Interviewer: The target is L-dopachrome isomerase: MPQFIINTNVPKAEIPPNMMAEVSELVSKLVGKPETYVATHVLPDQLMTFGGTTGRCALCTLYCIGKIGQEENKRYTAALMEKINRELKIDVDRMYIYYVDQERANVGWNGTTFA

The starting antibody Fv, numbered sequentially along each chain, is: VH: QVQLQQSGPELVRPGVSVKISCKGSGYTFPNNEWHWVKQSHAKSLEWIGVFREHSNKTNYNQKFKGRATMTVDKSSSTAYMELARLTSEDSAIYYCARYEYDEYTDRLFVYWGQGTSVTVSS VL: DIVLTQSPASLAVSLGQRATISCRASESEDDYIELSINWFQQKPGQPPKLLISATDKLESGVPARFIGSGSGTDFSLNIHPVEEDDTAMYFCQQYDFFPGTFGGGTKLEIK

Computed backbone of the complex, before any changes:
Amino acid sequence: MPQFIINTNVPKAEIPPNMMAEVSELVSKLVGKPETYVATHVLPDQLMTFGGTTGRCALCTLYCIGKIGQEENKRYTAALMEKINRELKIDVDRMYIYYVDQERANVGWNGTTFA
Amino acid sequence: QVQLQQSGPELVRPGVSVKISCKGSGYTFPNNEWHWVKQSHAKSLEWIGVFREHSNKTNYNQKFKGRATMTVDKSSSTAYMELARLTSEDSAIYYCARYEYDEYTDRLFVYWGQGTSVTVSS
Amino acid sequence: DIVLTQSPASLAVSLGQRATISCRASESEDDYIELSINWFQQKPGQPPKLLISATDKLESGVPARFIGSGSGTDFSLNIHPVEEDDTAMYFCQQYDFFPGTFGGGTKLEIK
Repeated sequence: MPQFIINTNVPKAEIPPNMMAEVSELVSKLVGKPETYVATHVLPDQLMTFGGTTGRCALCTLYCIGKIGQEENKRYTAALMEKINRELKIDVDRMYIYYVDQERANVGWNGTTFA
Repeated sequence: QVQLQQSGPELVRPGVSVKISCKGSGYTFPNNEWHWVKQSHAKSLEWIGVFREHSNKTNYNQKFKGRATMTVDKSSSTAYMELARLTSEDSAIYYCARYEYDEYTDRLFVYWGQGTSVTVSS
Repeated sequence: DIVLTQSPASLAVSLGQRATISCRASESEDDYIELSINWFQQKPGQPPKLLISATDKLESGVPARFIGSGSGTDFSLNIHPVEEDDTAMYFCQQYDFFPGTFGGGTKLEIK
């Protein structure tokens, strides 16, 4: 199930109010799953470094049941980093996105799993 | 099984509005999408817009924005599409379609109404 | 808008042979979203029926002789062997880019 999590040292007050709604729609279109299943989460104000410095940075994870692969992840990385750069002013070489291909049996929702 | 029943044919004059209904039953997935599609006499299909039940969000084809209005009455399981300021170019068959996505099997199901003929004549 | 160009506009195929219908998409300035194609069959006086979703996923109750394929901007529907019941209009559709669009249609006739 699509879950996109952004950890960043950007202050909460600087997070655009519509950003997470726009990211939710983008994730839905990128992975090709209904937005009904998409969850997005930004964690601002984090104690972080990247390359040994404290300038703006992000550590992100995209979880999904399927739709994760070598070529797909390149497309996702380009789109998601462009969005984060525009919204949070974080350089694309100061972000990581980790991709997790979930097993259906390991994802619970609506009182059961997707198995 | 999913069934969609549309309202009957409309014969109207230019400049008026029509409101087409689409009553659904038998859903497997209650929170899904309603699409509206125009089929002109040249047999071409043109997407009008989508209403998403989970969020009540809509998206309209720009060609119809400001003239088409889609609504859903969830208590009666009825979708509506109202098209305003009709011209002879709006004479067509209008379909509702329900797109149901099954995440457990990664399958799409699309169910169509029987179509509503709209004739605009002077 | 993504323009879907179907070819041929009309096709006559002998019973038992192969029918191939092409759907080519215009290029988008936004390359992040991978295009996929749904295929619909429409018989006279009937609404469309979904045959193939997500380019190559055969829908429940649709015979395996319908095969969708393609990627990028070039997609196809193959029907083999063609049967008499396959006489219909065929439409491709995309909904990955807004607005959703349909191809112009291909009329398949059985000789």

Designer: All structures and outcomes here are computed rather than measured, so real binding may differ.

Interviewer: The first step is heavy p.Tyr101Arg + heavy p.Tyr104Ile + light p.Glu34Asn. Heavy Tyr101 rests on target Pro34 and Tyr37, heavy Tyr104 on target Phe114, and light Glu34 pairs with target Arg75. Where does the variant land relative to the start?

Designer: Far below it in predicted binding, with no reliable placement on the target. Losing two aromatic rings and a salt bridge probably hurts, though their shares cannot be separated.

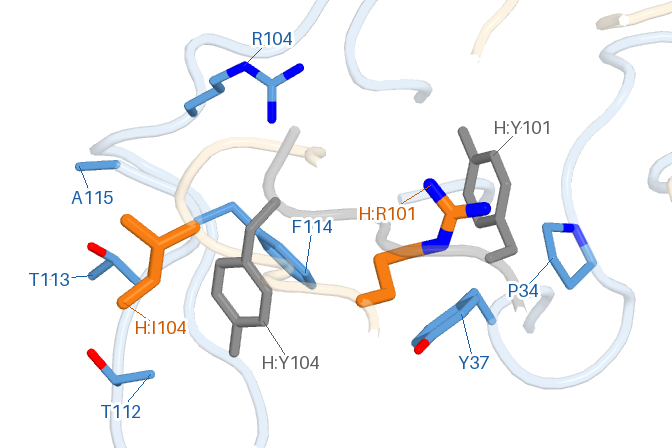
Heavy p.Tyr101Arg + p.Tyr104Ile near target Pro34, Tyr37 and Phe114, with old side chains gray, new ones orange and target residues blue. Dashes in these pictures mark polar contacts in a single prediction; the text goes by what most predictions agree on, which may be fewer bonds.

Interviewer: In heavy p.Asn31Asp + p.Tyr101Trp + p.Asp106Glu, the old asparagine has no stable contact, the tyrosine meets target Pro34 and Tyr37, and the aspartate grazes target Lys33, Lys67 and Arg104. Is binding left intact?

Designer: Yes, and predicted binding improves, making this the running best. Heavy Asp31 hydrogen-bonds to target Thr36, heavy Trp101 keeps the tyrosine's partners, and heavy Glu106 forms salt bridges with target Lys33 and Arg104. The added bond, broader ring and longer acid could each help.

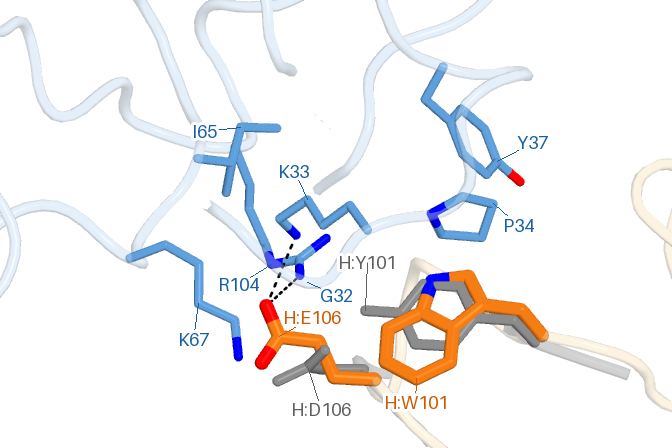
Heavy p.Tyr101Trp + p.Asp106Glu near target Lys33, Pro34, Tyr37 and Arg104.

Interviewer: Heavy p.Glu106Asp + light p.Ser36Thr + light p.Glu59Gln shortens that bridging acid and changes two residues without lasting contacts. Does complementarity improve?

Designer: No, modelled binding is about the same, so the running best stays. Heavy Asp106 pairs with target Lys33 and Lys67, suggesting this basic patch accepts either acid.

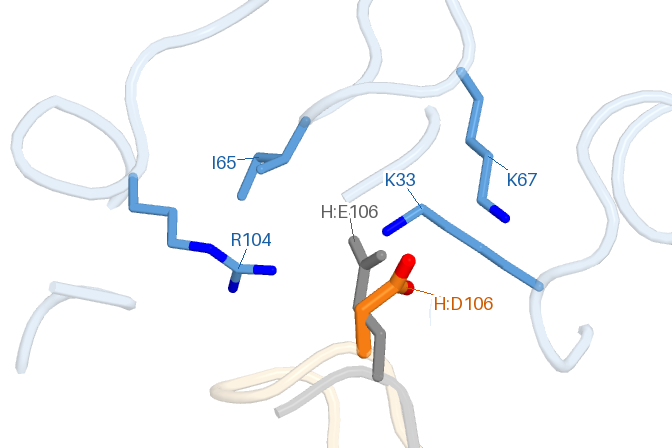
Heavy p.Glu106Asp near target Lys33, Lys67 and Arg104.

Interviewer: Heavy p.Trp101Val + p.Glu106Trp replaces the ring on target Pro34 and Tyr37 and the acid beside target Lys33 and Arg104. True or false: binding weakens.

Designer: True, it is predicted to be far weaker, and no dependable complex emerges. Valine offers less surface and tryptophan cannot form salt bridges, so either could be responsible.

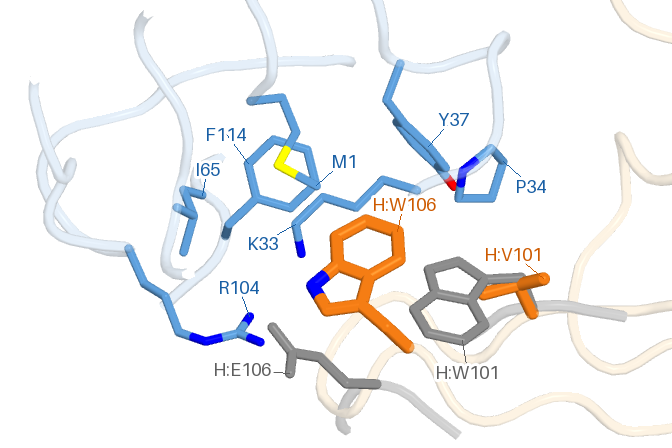
Heavy p.Trp101Val + p.Glu106Trp near target Lys33, Pro34, Tyr37 and Arg104.

Interviewer: Take heavy p.Lys57Asp + light p.Tyr32Ile. The lysine pairs with target Glu35, while the tyrosine has a backbone hydrogen bond with target Arg75 and lies against target Ala78, Ala79 and Glu82. Should this bind worse than the running best?

Designer: Yes, far worse by prediction, with the binding geometry uncertain. Aspartate may repel target Glu35, and isoleucine may cover the helix poorly.

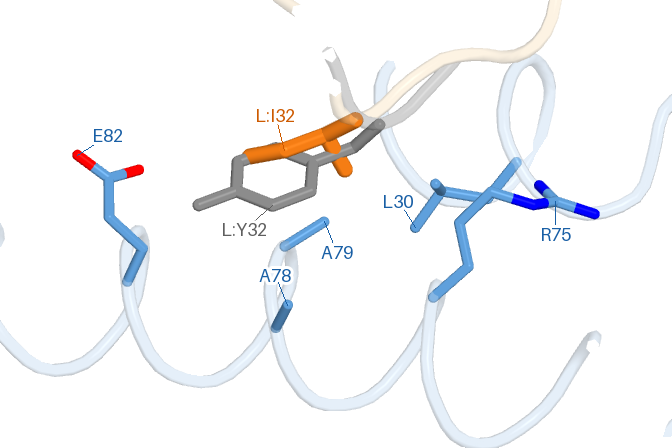
Light p.Tyr32Ile near target Arg75, Ala78, Ala79 and Glu82.

Interviewer: Heavy p.Ser55Asn replaces a serine with no regular target partner. Where does it land?

Designer: On par in predicted binding, so it is not kept. The asparagine only brushes target Glu35, which gains a hydrogen bond from heavy His54 but loses its bridge to heavy Lys57, perhaps an even trade.

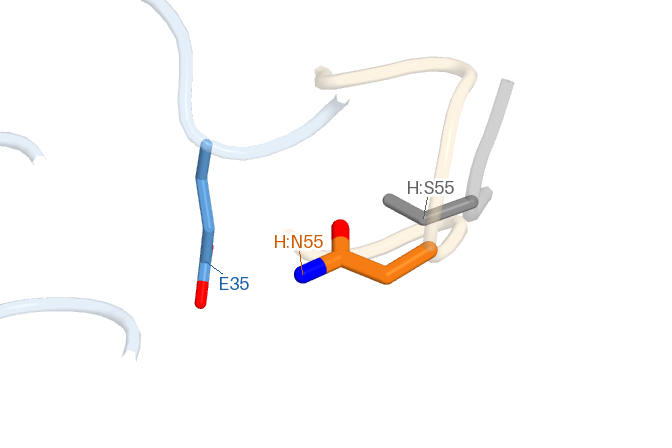
Heavy p.Ser55Asn near target Glu35.

Interviewer: Heavy p.Tyr104Phe alters a residue that hydrogen-bonds to the backbone of target Thr113 and leans on target Phe114. Does binding survive?

Designer: Yes, essentially untouched in the prediction, and the running best stands. Phenylalanine contacts target Thr112 and Phe114, so the hydroxyl seems dispensable.

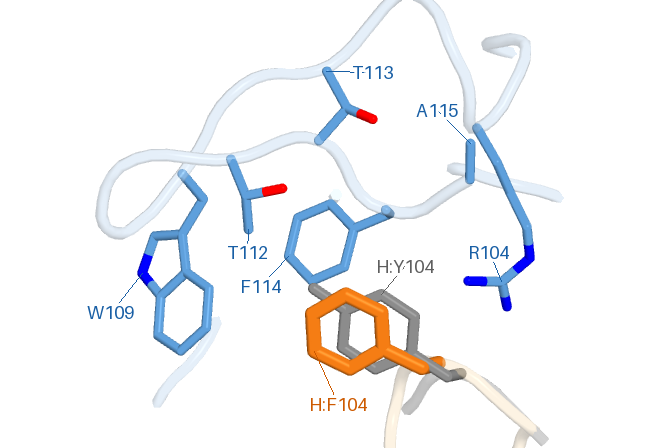
Heavy p.Tyr104Phe near target Thr112, Thr113 and Phe114.

Interviewer: Light p.Asp30Asn + p.Asp31Pro removes two CDR-L1 acids, neither consistently touching the target. Does the fit improve?

Designer: Yes, computed binding improves, and both mutations carry forward. Neither new residue engages the target, and light Tyr32 loses contact with target Glu82, so contacts do not explain the gain.

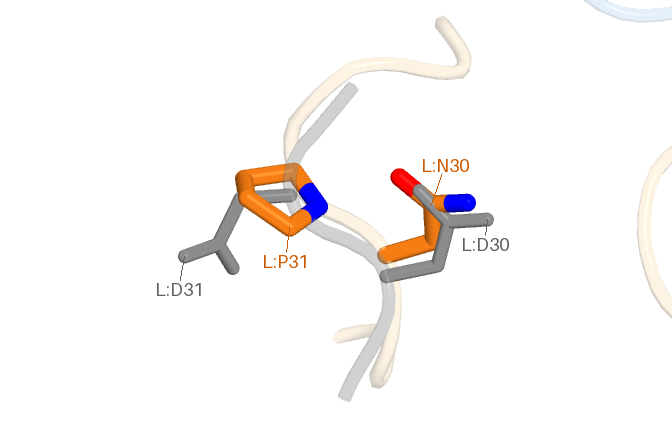
Light p.Asp30Asn + p.Asp31Pro, with no target residue close enough to draw.

Interviewer: Heavy p.Ser55Asn + heavy p.Phe109Tyr + light p.Pro99Thr also changes residues lacking stable contacts. True or false: this makes a weaker binder.

Designer: False, it is predicted to be far stronger and becomes the running best. Of the three, only heavy Asn55 even grazes the target, at Glu35. However, light Asp96 trades a backbone hydrogen bond for a salt bridge with target Lys29, and light Phe97 settles against target Gly32 and Lys33. Removing proline may let CDR-L3 rearrange, though that mutation is not isolated.

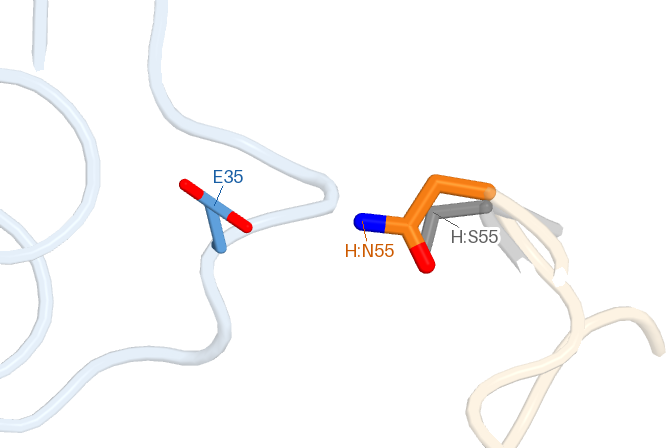
Heavy p.Ser55Asn beside target Glu35.

Interviewer: Light p.Phe98Tyr adds a hydroxyl to a ring nestled against target Glu25, Ser28, Lys29 and Glu35. Should it bind worse?

Designer: Yes, it is expected to bind worse than the running best. Tyrosine hydrogen-bonds to target Glu35 but loses target Ser28. Accommodating the hydroxyl may cost more than the bond repays.

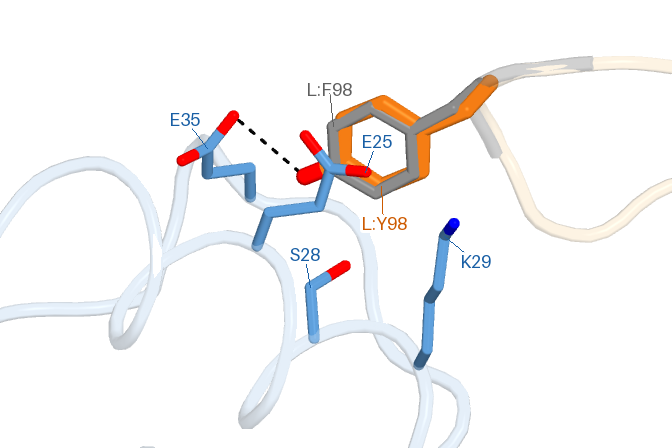
Light p.Phe98Tyr near target Glu25, Ser28, Lys29 and Glu35.

Interviewer: In heavy p.Thr28Ala + heavy p.Glu106Asp + light p.Glu34Pro, the threonine has no lasting partner, heavy Glu106 bridges target Lys33 and Arg104, and light Glu34 pairs with target Arg75. Where does this land?

Designer: Level in predicted binding, so nothing is kept. Heavy Asp106 bridges target Lys33 and Lys67, while light Pro34 touches target Arg75 without a charge pair, suggesting that bridge is optional.

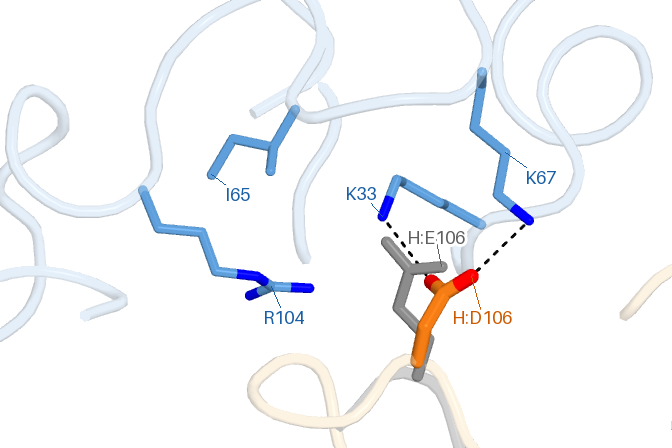
Heavy p.Glu106Asp beside target Lys33, Lys67 and Arg104.

Interviewer: Consider heavy p.Glu103Trp + light p.Glu34Tyr + light p.Phe97Trp. Heavy Glu103 touches target Met1, Tyr37 and Phe114, bridges target Lys33, and has a backbone hydrogen bond with target Arg104. Light Glu34 pairs with target Arg75, and light Phe97 covers target Gly32 through Pro34. Is binding preserved?

Designer: Yes, modelled binding hardly moves, and the running best remains. Heavy Trp103 keeps the backbone bond and meets target Tyr37, Trp109 and Phe114, while both light positions retain their neighbours. Aromatic packing may offset the two lost salt bridges.

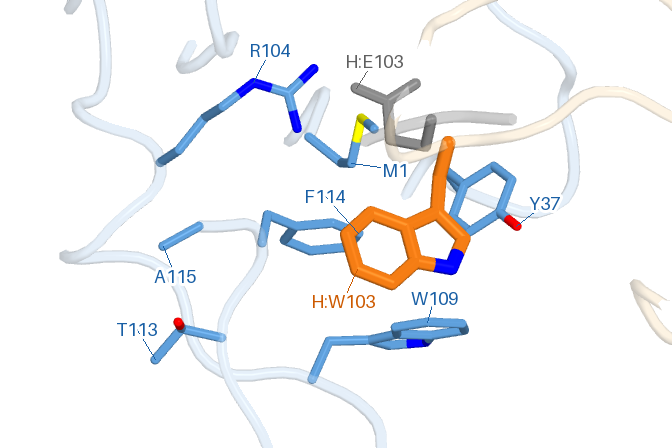
Heavy p.Glu103Trp near target Tyr37, Trp109 and Phe114.

Interviewer: In light p.Ile33Val + p.Phe97Leu + p.Phe98His, the isoleucine touches target Lys29, and the phenylalanines together cover target Glu25, Ser28, Lys29 and Gly32 through Glu35. Does complementarity improve?

Designer: No, predicted binding worsens greatly. Light Val33 keeps its contact and light Leu97 meets target Ser28, Lys33 and Pro34, but light His98 retains only target Lys29, and light Asp96 loses its salt bridge. The smaller side chains probably cover this surface less well.

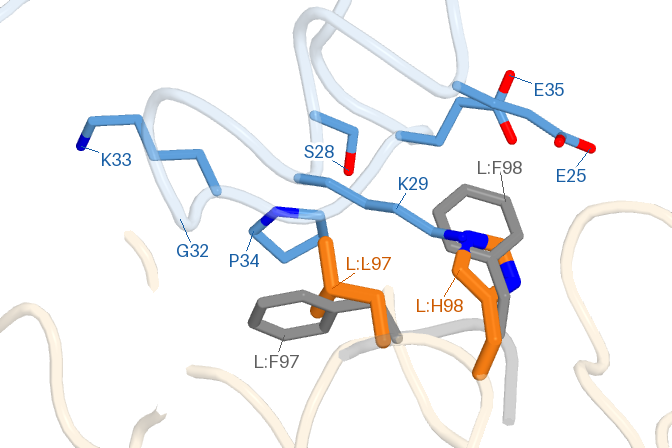
Light p.Phe97Leu + p.Phe98His near target Ser28, Lys29, Lys33 and Pro34.

Interviewer: Heavy p.Glu33Gln neutralizes an acid with no persistent target contact. True or false: binding weakens.

Designer: False, computed binding strengthens, and the mutation is kept. Glutamine makes no firm contact either, but heavy Arg52 gains a bridge to target Glu25, heavy Pro30 meets target Trp109, and heavy Asp31 meets target Pro34. The effect looks indirect, perhaps freeing the arginine from a competing charge.

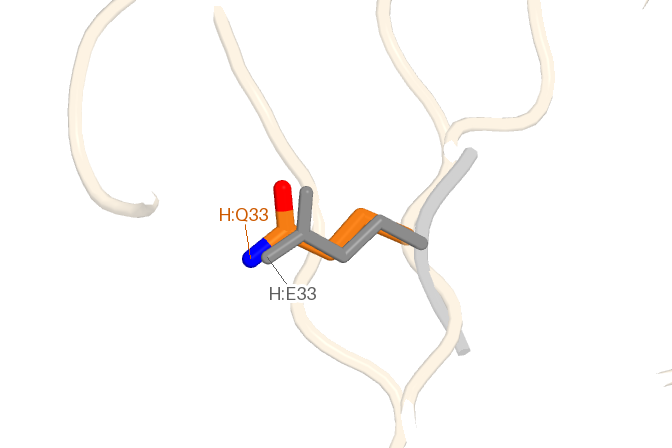
Heavy p.Glu33Gln, with no target residue near enough to show.

Interviewer: Heavy p.Asn55Lys + p.Trp101Ile + p.Tyr104Ile replaces an asparagine now hydrogen-bonded to target Glu35, a ring on target Pro34, and another at target Thr113 and Phe114. Should it bind worse?

Designer: Yes, far worse in the prediction. The lysine bridges target Glu25 and Glu35, and the isoleucines still reach target Pro34 and Phe114, but heavy Pro30 and Asp31 lose contacts. Branched side chains may substitute poorly for rings here, although the lysine could share the blame.

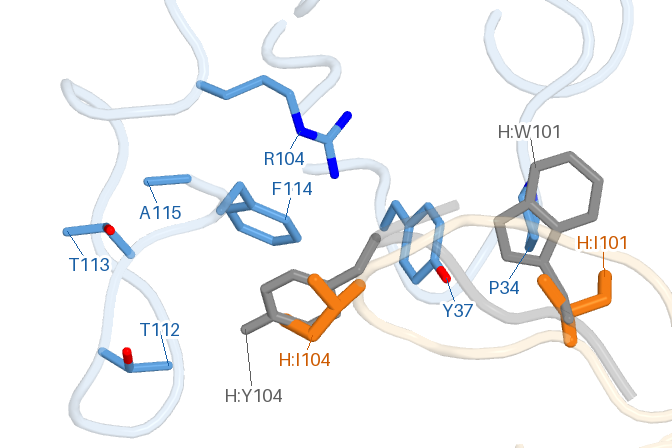
Heavy p.Trp101Ile + p.Tyr104Ile near target Pro34, Tyr37 and Phe114.

Interviewer: Which design is best overall?

Designer: The one carrying heavy p.Asn31Asp + p.Glu33Gln + p.Ser55Asn + p.Tyr101Trp + p.Asp106Glu + p.Phe109Tyr and light p.Asp30Asn + p.Asp31Pro + p.Pro99Thr. Its interface is confidently modelled, and it is predicted to bind far better than the start.

Its sequence is: VH: QVQLQQSGPELVRPGVSVKISCKGSGYTFPDNQWHWVKQSHAKSLEWIGVFREHNNKTNYNQKFKGRATMTVDKSSSTAYMELARLTSEDSAIYYCARYEWDEYTERLYVYWGQGTSVTVSS VL: DIVLTQSPASLAVSLGQRATISCRASESENPYIELSINWFQQKPGQPPKLLISATDKLESGVPARFIGSGSGTDFSLNIHPVEEDDTAMYFCQQYDFFTGTFGGGTKLEIK

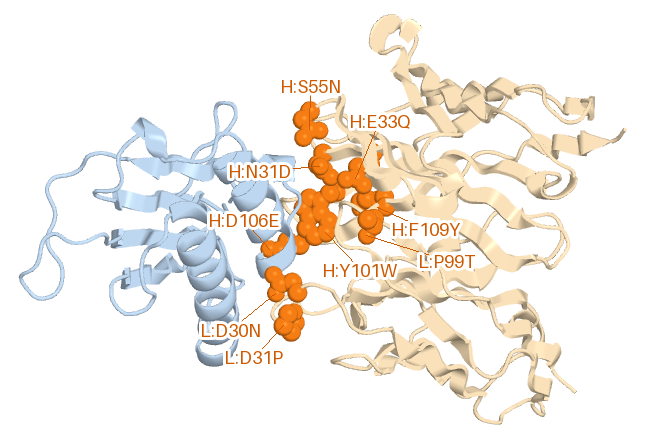
The final complex, with the target pale blue, the binder pale orange and side chains that differ from the start as orange spheres.

Interviewer: What does this target want from a binder?

Designer: The predictions favor aromatic rings at heavy 101 against target Pro34, heavy 104 against target Phe114, and light 97 over target Gly32 through Pro34, though that evidence comes mostly from combined mutations. Light 98 does best as phenylalanine, and light Tyr32 covers the helix at target Ala78 and Ala79.

Around these rings, they favor matched charges and hydrogen bonds: either acid at heavy 106 for the patch around target Lys33, light Asp96 for target Lys29, heavy Arg52 for target Glu25 and Glu35, and heavy Asp31 for target Thr36. Residues without direct contacts also count, including neutral heavy Gln33 and possibly light Thr99. The predictions argue against exchanging the rings for smaller aliphatic side chains, adding polarity at light 98 and, more tentatively, placing an acid at heavy 57.